# Reshaping a minibinder against an insect galectin

The target was a galectin from the moth Helicoverpa armigera, possibly a single domain of the full protein. Its site consisted mainly of strands and loops, with exposed aromatic and aliphatic side chains among polar and charged ones.

Target sequence: MISIYDHDLPCVHKIAVDITNGSKIRIQGSIPRDAHRFWIDLQCSVDVAIHITPRFDEMEIVRNTFTAGAWGKEERRGGMPLCRGDPFDMLIECDDVSFMVSINGQHFCKYIHRIPYDRITHLVVFGDVKIIKCNIDAPSHDLTPIITSKSVEKKKIIATCVLITTRE

The starting design was a helical minibinder of 86 residues: MSNEKEYLKIIETIIDDLQLEADSEEDLLLEIILYGRYFVMEAKDRYDDKVVEAIVNFVADVVDELSDSNTFKNHVMQNIKAFVLQ

Modelled complex:
């Protein structure tokens, strides 16, 4: 189980365990009263195995996959069980066929795999959302305790970001 | 103007911090690309196109410095643009 607490967005976290049949990803957070959109992405490198984006301006939760530089077909069924100004609890369960997504203890959708789930390496949470806690659990035979992320200082030279106003 | 520069400075700070926390150079490179992608999405809705271009160029420069590959840099730029056009 991997736990992430009180994180400033954007949240980009390496998942330190393999995602396997029976893995669970649980995201607990709150939604600002003026929220427009946010998204939760399970990344396979730069590809997105499942992109979940609640859109309060459309009152839908859109799911899709991004692979080889292109978006696939959107899945939009299920309505909008999330509410602006409220806390939420989202559970994503992975089996060999699909992701099963539950919101606040209620089934929301099934998303048939388009990318092999064993390639998932990162969790990204971004947009109009505040994350309170995120847990990533391994299958039942894995009794490994919580892995927490820590910071350690070390150096590397990075280019400076510069405003460039070039027009052709 | 000053808000744009403060925003870009925050992005630089986040990228600097990644070097301290990333598990490997491959992870560092990937996480820079992911943060860059999402910063572009945020800036596209909030700021002038010049700010979006600055973020894209900054990410490209960091990727180029770390990977030493122009082909990979160009792929990163194309990938970010395709992602934000959903």
């Amino acid at each position: 189980m991997i736990s992430i607490y009180d994180h400033d967005l954007p949240c980009v976290h390496k998942i330190a365990v393999d995602i396997t049949n029976g893995s669970k990803i649980r995201i607990q957070g709150s939604i600002p009263r003026d929220a427009h959109r946010f998204w939760i992405d399970l990344q396979c490198s730069v590809d997105v195995a499942i992109h979940i984006t609640p859109r309060f301006d459309e009152m839908e939760i859109v799911r899709n996959t991004f692979t080889a530089g292109a978006w696939g077909k959107e899945e939009r069924r299920g309505g909008m069980p999330l509410c602006r100004g409220d806390p939420f609890d989202m559970l994503i369960e992975c089996d060999d066929v699909s992701f099963m997504v539950s919101i606040n203890g209620q089934h929301f959708c099934k998303y048939i795999h388009r990318i092999p789930y064993d390639r998932i390496t990162h969790l990204v949470v971004f947009g109009d959302v505040k994350i309170i806690k995120c847990n990533i659990d391994a299958p039942s035979h894995d009794l490994t305790p919580i892995i927490t992320s820590k910071s350690v200082e070390k150096k590397k030279i990075i280019a400076t970001c510069v405003l460039i106003t070039t027009r052709e | 103007m000053s808000n744009e520069k403060e925003y870009l400075k925050i992005i630089e700070t986040i990228i600097d911090d990644l070097q301290l926390e990333a598990d490997s150079e491959e992870d560092l490179l990937l996480e820079i690309i992911l943060y860059g992608r999402y910063f572009v999405m945020e800036a596209k809705d909030r700021y002038d196109d010049k700010v979006v271009e600055a973020i894209v160029n900054f990410v490209a420069d960091v990727v180029d410095e770390l990977s030493d590959s122009n082909t990979f840099k160009n792929h990163v730029m194309q990938n970010i643009k395709a992602f934000v056009l959903q």

Nothing was measured: all structures were predicted, and each change was judged by a computed score for the interface. Every variant was made from the best design so far, called the parent, and compared with it.

## The aromatic patch and helix 2

Variant 1 changed F to R at position 83 and ranked far worse. In helix 4, the binder's F83 had rested against target F66 and W71. Arginine kept touching W71 and formed a salt bridge with target D41, but lost F66 and a backbone hydrogen bond to W71, and the binder shifted. The charge pair apparently could not replace a ring among rings.

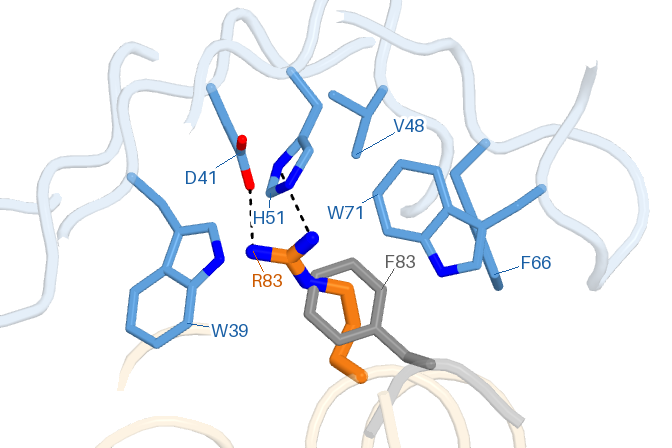
F to R at position 83, with the old side chain gray, the new one orange, and target residues including D41, F66 and W71 blue. The close-ups each come from a single predicted structure, whose polar contacts are dashed; the text counts only contacts that most of the models share.

Variant 2 combined I to F at position 15, E to V at 21, D to Y at 27 and Y to D at 35, and was strongly disfavored by the calculation. It could not be placed reliably on the target. The helix 1 positions, 15 and 21, had made no lasting contact. In helix 2, however, D27 had paired with target K14 and Y35 had covered target P10 and V12, so losing a charge and a ring there may have mattered.

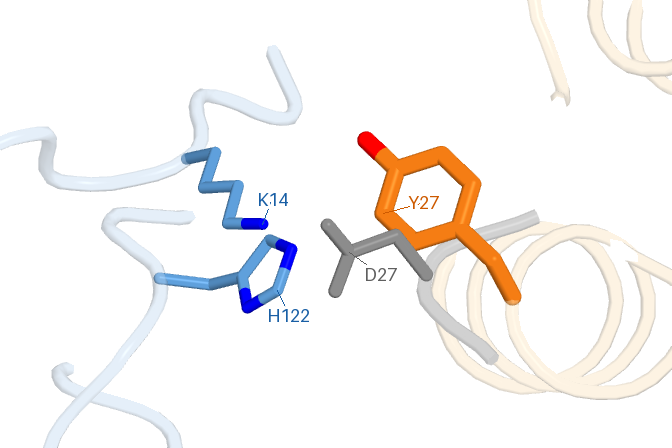
D to Y at position 27, with target K14 and H122.

## Helix 3 and the end of helix 2

Variant 3, L to F at position 66, was superior by the score. Neither side chain held a steady contact with the target from this helix 3 position, so the effect was probably indirect. The binder shifted, its Y35 gained a hydrogen bond to the backbone of target V12, and its E12 met target I164. This variant became the parent.

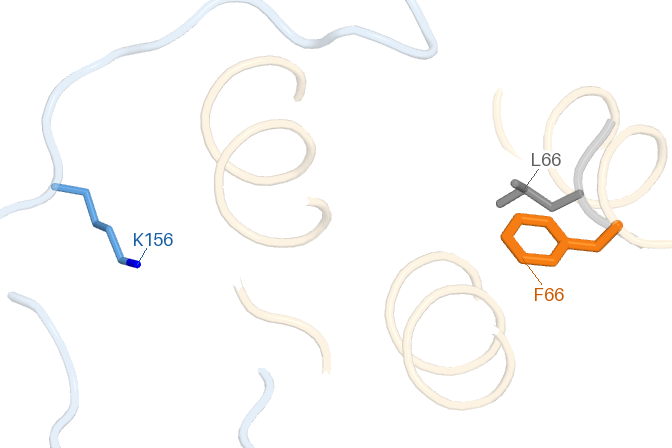
L to F at binder position 66, with target K156.

Variant 4 carried I to K at position 10, E to H at 42, R to K at 46 and Y to A at 47, and predicted binding improved. Where E42 had only grazed target G127, histidine lay against target W39 and G127 and hydrogen-bonded to D128. Removing a negative charge near that aspartate plausibly helped, though no replacement was tested alone. K46 preserved the salt bridge to D128, K10 just brushed target L9, and position 47 stayed out of contact. The binder's D45 also reached target H36 and R37, while the I164 contact disappeared. All four replacements were carried forward in the new parent.

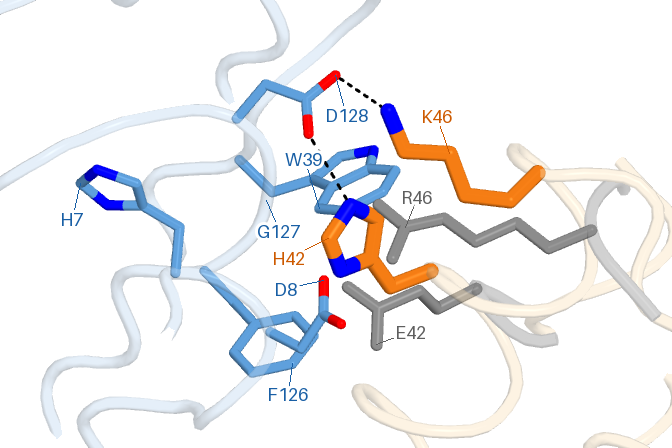
E to H at position 42 and R to K at 46, with target W39, G127 and D128.

## The middle of the site and its margins

Variant 5, with L to M at position 30, R to E at 37, F to M at 39 and N to Q at 79, ranked worse. The binder's R37 had hydrogen-bonded to target Q43 and the backbone of V46, whereas glutamate, unable to donate such bonds, lost contact. The other new side chains kept their partners and M30 and Q79 added contacts, making the charge reversal a reasonable suspect.

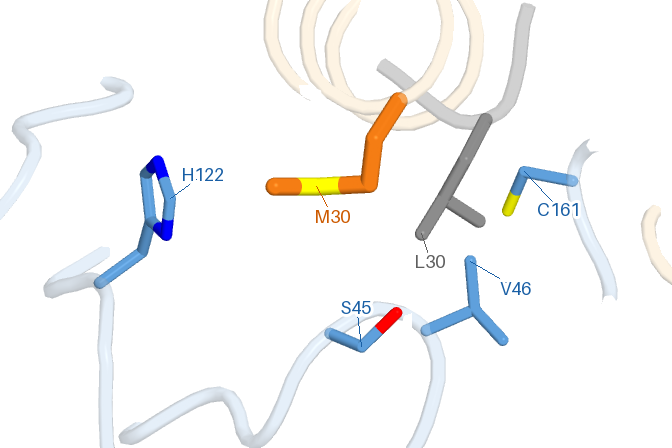
L to M at position 30, with target S45, V46 and H122.

Variant 6 replaced E with N at position 21 and left predicted binding essentially unchanged. Neither residue engaged the target steadily, so this charge seemed dispensable. The parent was retained.

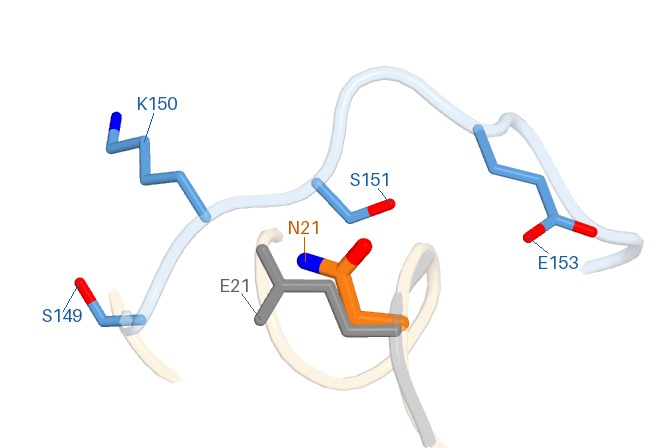
E to N at position 21, with the old binder laid onto the new pose beside target S149, K150, S151 and E153.

Variant 7, H to R at position 42, was inferior by the score. Arginine formed salt bridges with target D8 and D128 but gave up histidine's contact with W39. Meanwhile the binder's K46 lost its bridge to D128, and Y35 its bond to target V12. The longer cation may have displaced an existing partner, so more charge did not mean a better fit.

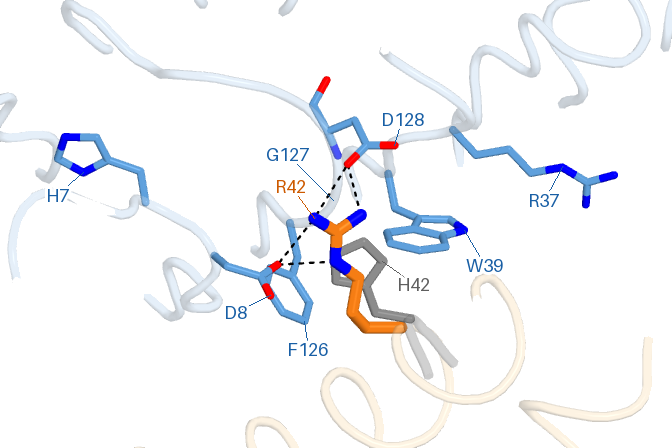
H to R at position 42, with target D8, W39, F126 and D128.

Variant 8 changed L to K at position 20, L to I at 34, Y to K at 38 and H to G at 42, and was predicted to bind much more weakly. Lysine still touched target V124 and F126 but lacked Y38's hydrogen bonds to D41 and Q43. Glycine gave up nearly all of H42's contacts, I34 added target V124, and position 20 remained uninvolved. Several central positions changed together, so their shares of the loss were unclear.

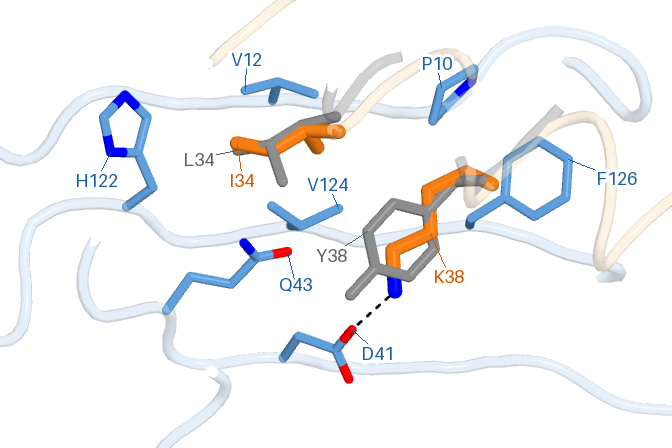
Y to K at position 38 and L to I at 34, with target V12, D41, Q43, V124 and F126.

## The flanks of the interface

Variant 9 brought together E to D at position 21, D to Y at 23, L to F at 30 and N to I at 79, and ranked far worse. Target K14 lost its salt bridges to both D23 and D27 of the binder, and I79 lacked asparagine's contact with target F66. These losses perhaps outweighed F30's added reach to target V46 and H122. Position 21 again made no steady contact.

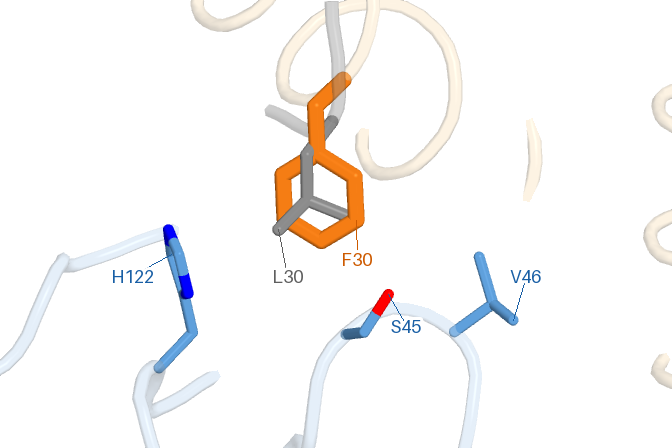
L to F at position 30, with target S45, V46 and H122.

Variant 10 had A to W at position 22, H to M at 42, N to W at 79 and Q to W at 86, and predicted binding fell sharply. The terminal W86 spread from target W71 across neighbors including H51 and E74, while W22 found no partner. M42 moved to target P10 and F126, abandoning W39 and D128, and W79 lost target F66. A broad new contact at the tail evidently did not rescue the combination.

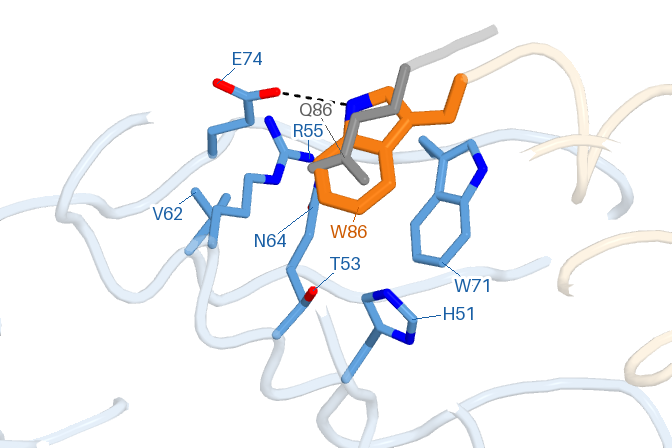
Q to W at position 86, with target H51, T53, V62, N64, W71 and E74.

Variant 11, with D to E at position 23, L to Y at 30, L to Y at 34 and Q to I at 86, was disfavored by the calculation. E23 kept the bridge to target K14, and both tyrosines touched more of the target than the leucines had, but I86 left target W71. The binder's Y35 lost its bond to target V12, suggesting that the added bulk had nudged helix 2 out of place.

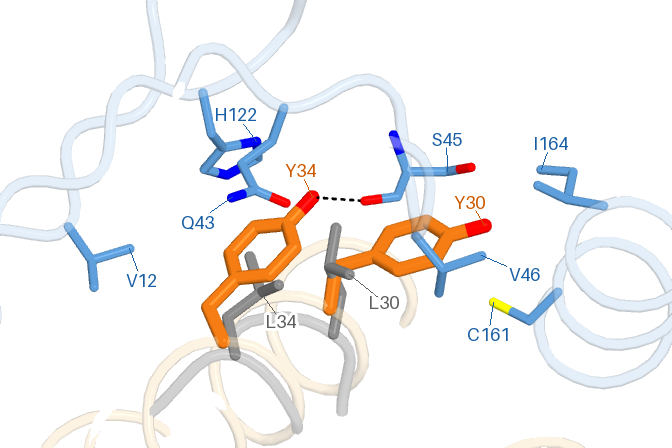
L to Y at positions 34 and 30, with the old binder laid onto the new pose beside target V12, Q43, S45, V46 and H122.

Variant 12 combined I to L at position 14, E to Q at 21, D to H at 45 and N to M at 79, and was far inferior by the score. Histidine removed a like-charge pairing with target D128, but lost D45's hydrogen bond to target H36 and its contact with W39. The binder's H42 also let go of D128, hinting that this region worked as a unit. L14 traded target P10 for L9, Q21 skimmed target K154 and K155, and M79 lost target F66.

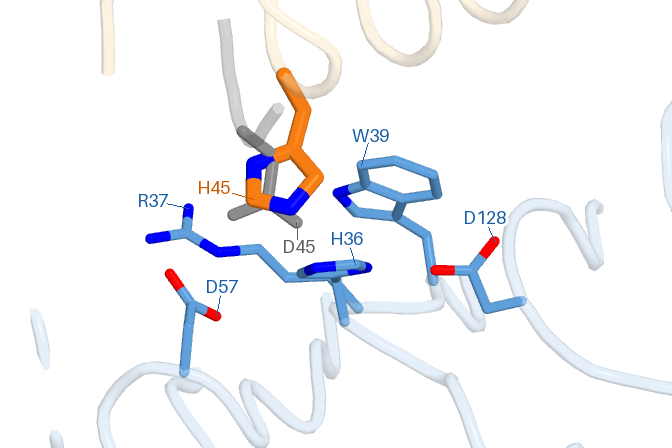
D to H at position 45, with target H36, R37, W39 and D128.

## Along the face of helix 2

Variant 13, L to I at position 34, ranked far worse. Isoleucine kept leucine's partners, target V12 and Q43, and added H122. Yet the binder shifted, E31 no longer nestled against target H122, and Y35 lost its bond to target V12. Isoleucine branches closer to the backbone and may have fitted the helix less well, although the contacts hardly explained so large a drop.

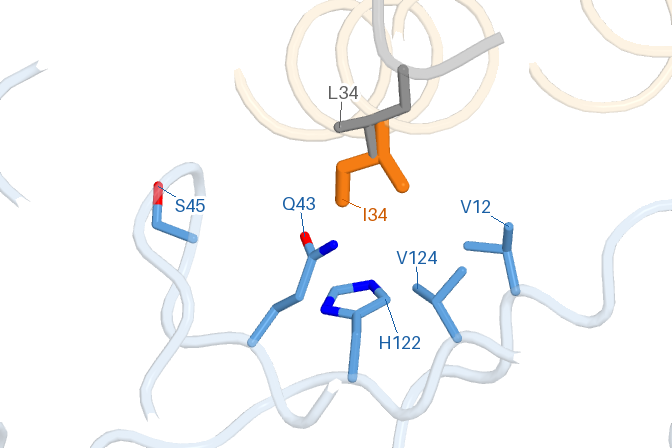
L to I at position 34, with target V12, Q43 and H122.

Variant 14 exchanged M for K at position 41 and was predicted to bind more weakly. Both side chains lay against target W39, but with lysine the binder's D45 lost target H36 and its R37 lost packing with target V46. An uncharged side chain apparently suited this spot better.

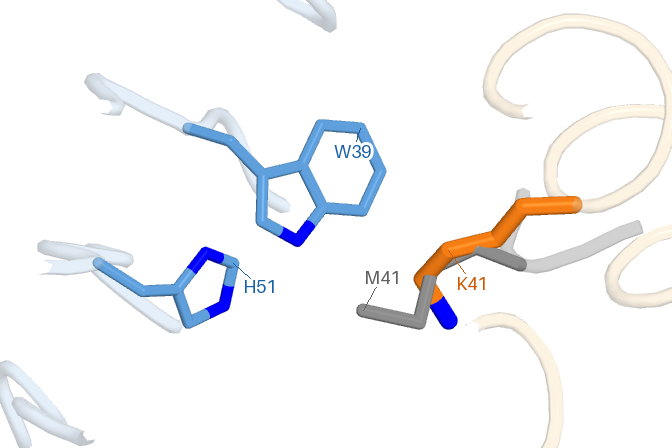
M to K at position 41, with target W39 and H51.

Variant 15 changed D to A at position 27, Y to F at 35, Y to F at 38 and F to V at 83, and was heavily disfavored. No dependable binding arrangement emerged. The replacements removed a charge that had paired with target K14, hydroxyls from tyrosines that had bonded to target V12, D41 and Q43, and the ring beside target F66 and W71. Any of these could have contributed.

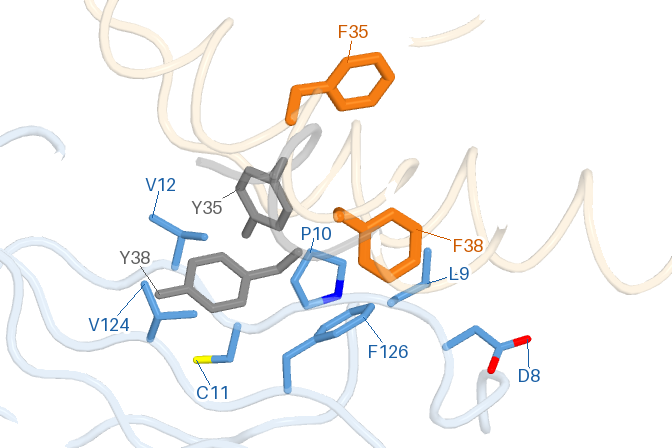
Y to F at positions 38 and 35, with the variant laid onto the parent's pose beside target P10, V12, V124 and F126.

Variant 16 carried A to L at position 22, D to E at 23, L to K at 30 and K to Y at 46, and predicted binding was greatly reduced. Y46 offered target D128 a hydrogen bond in place of a salt bridge, and both E23 and D27 failed to pair with target K14. K30 only glanced off target S45, and position 22 stayed clear. Weakened charge pairing at both ends of helix 2 was a plausible cause.

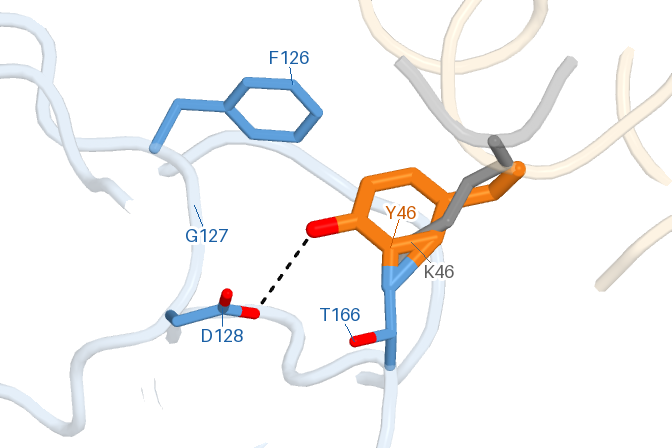
K to Y at position 46, with the old binder laid onto the new pose beside target F126, G127 and D128.

## What the target asked of a binder

The best design was variant 4, which held K10, H42, K46, A47 and F66. It ranked far better than the start, and its interface was predicted with confidence.

Final sequence: MSNEKEYLKKIETIIDDLQLEADSEEDLLLEIILYGRYFVMHAKDKADDKVVEAIVNFVADVVDEFSDSNTFKNHVMQNIKAFVLQ

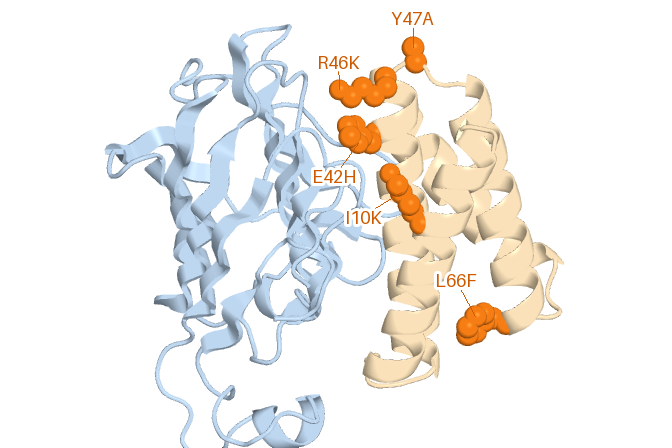
The final complex, with the target pale blue, the binder pale orange, and side chains that differ from the start as orange spheres.

The predictions favored an interface carried by helix 2 and supported by helix 4. Single replacements gave the clearest evidence: leucine at binder position 34 beside target V12, methionine at 41 against W39, histidine at 42 between W39 and D128, and phenylalanine at 83 against F66 and W71. Phenylalanine at binder position 66 also helped, seemingly indirectly.

Combined replacements more tentatively supported tyrosines at 35 and 38, a hydrogen-bond donor at 37, aspartates at 23 and 27 facing target K14, aspartate at 45 by target H36, a cation at 46 for target D128, and a compact asparagine at 79.

The calculation disfavored isoleucine at 34 and lysine or arginine in place of the parent's residues at 41, 42 and 83. Extra bulk or a new salt bridge was no assurance of tighter predicted binding when established contacts were lost elsewhere.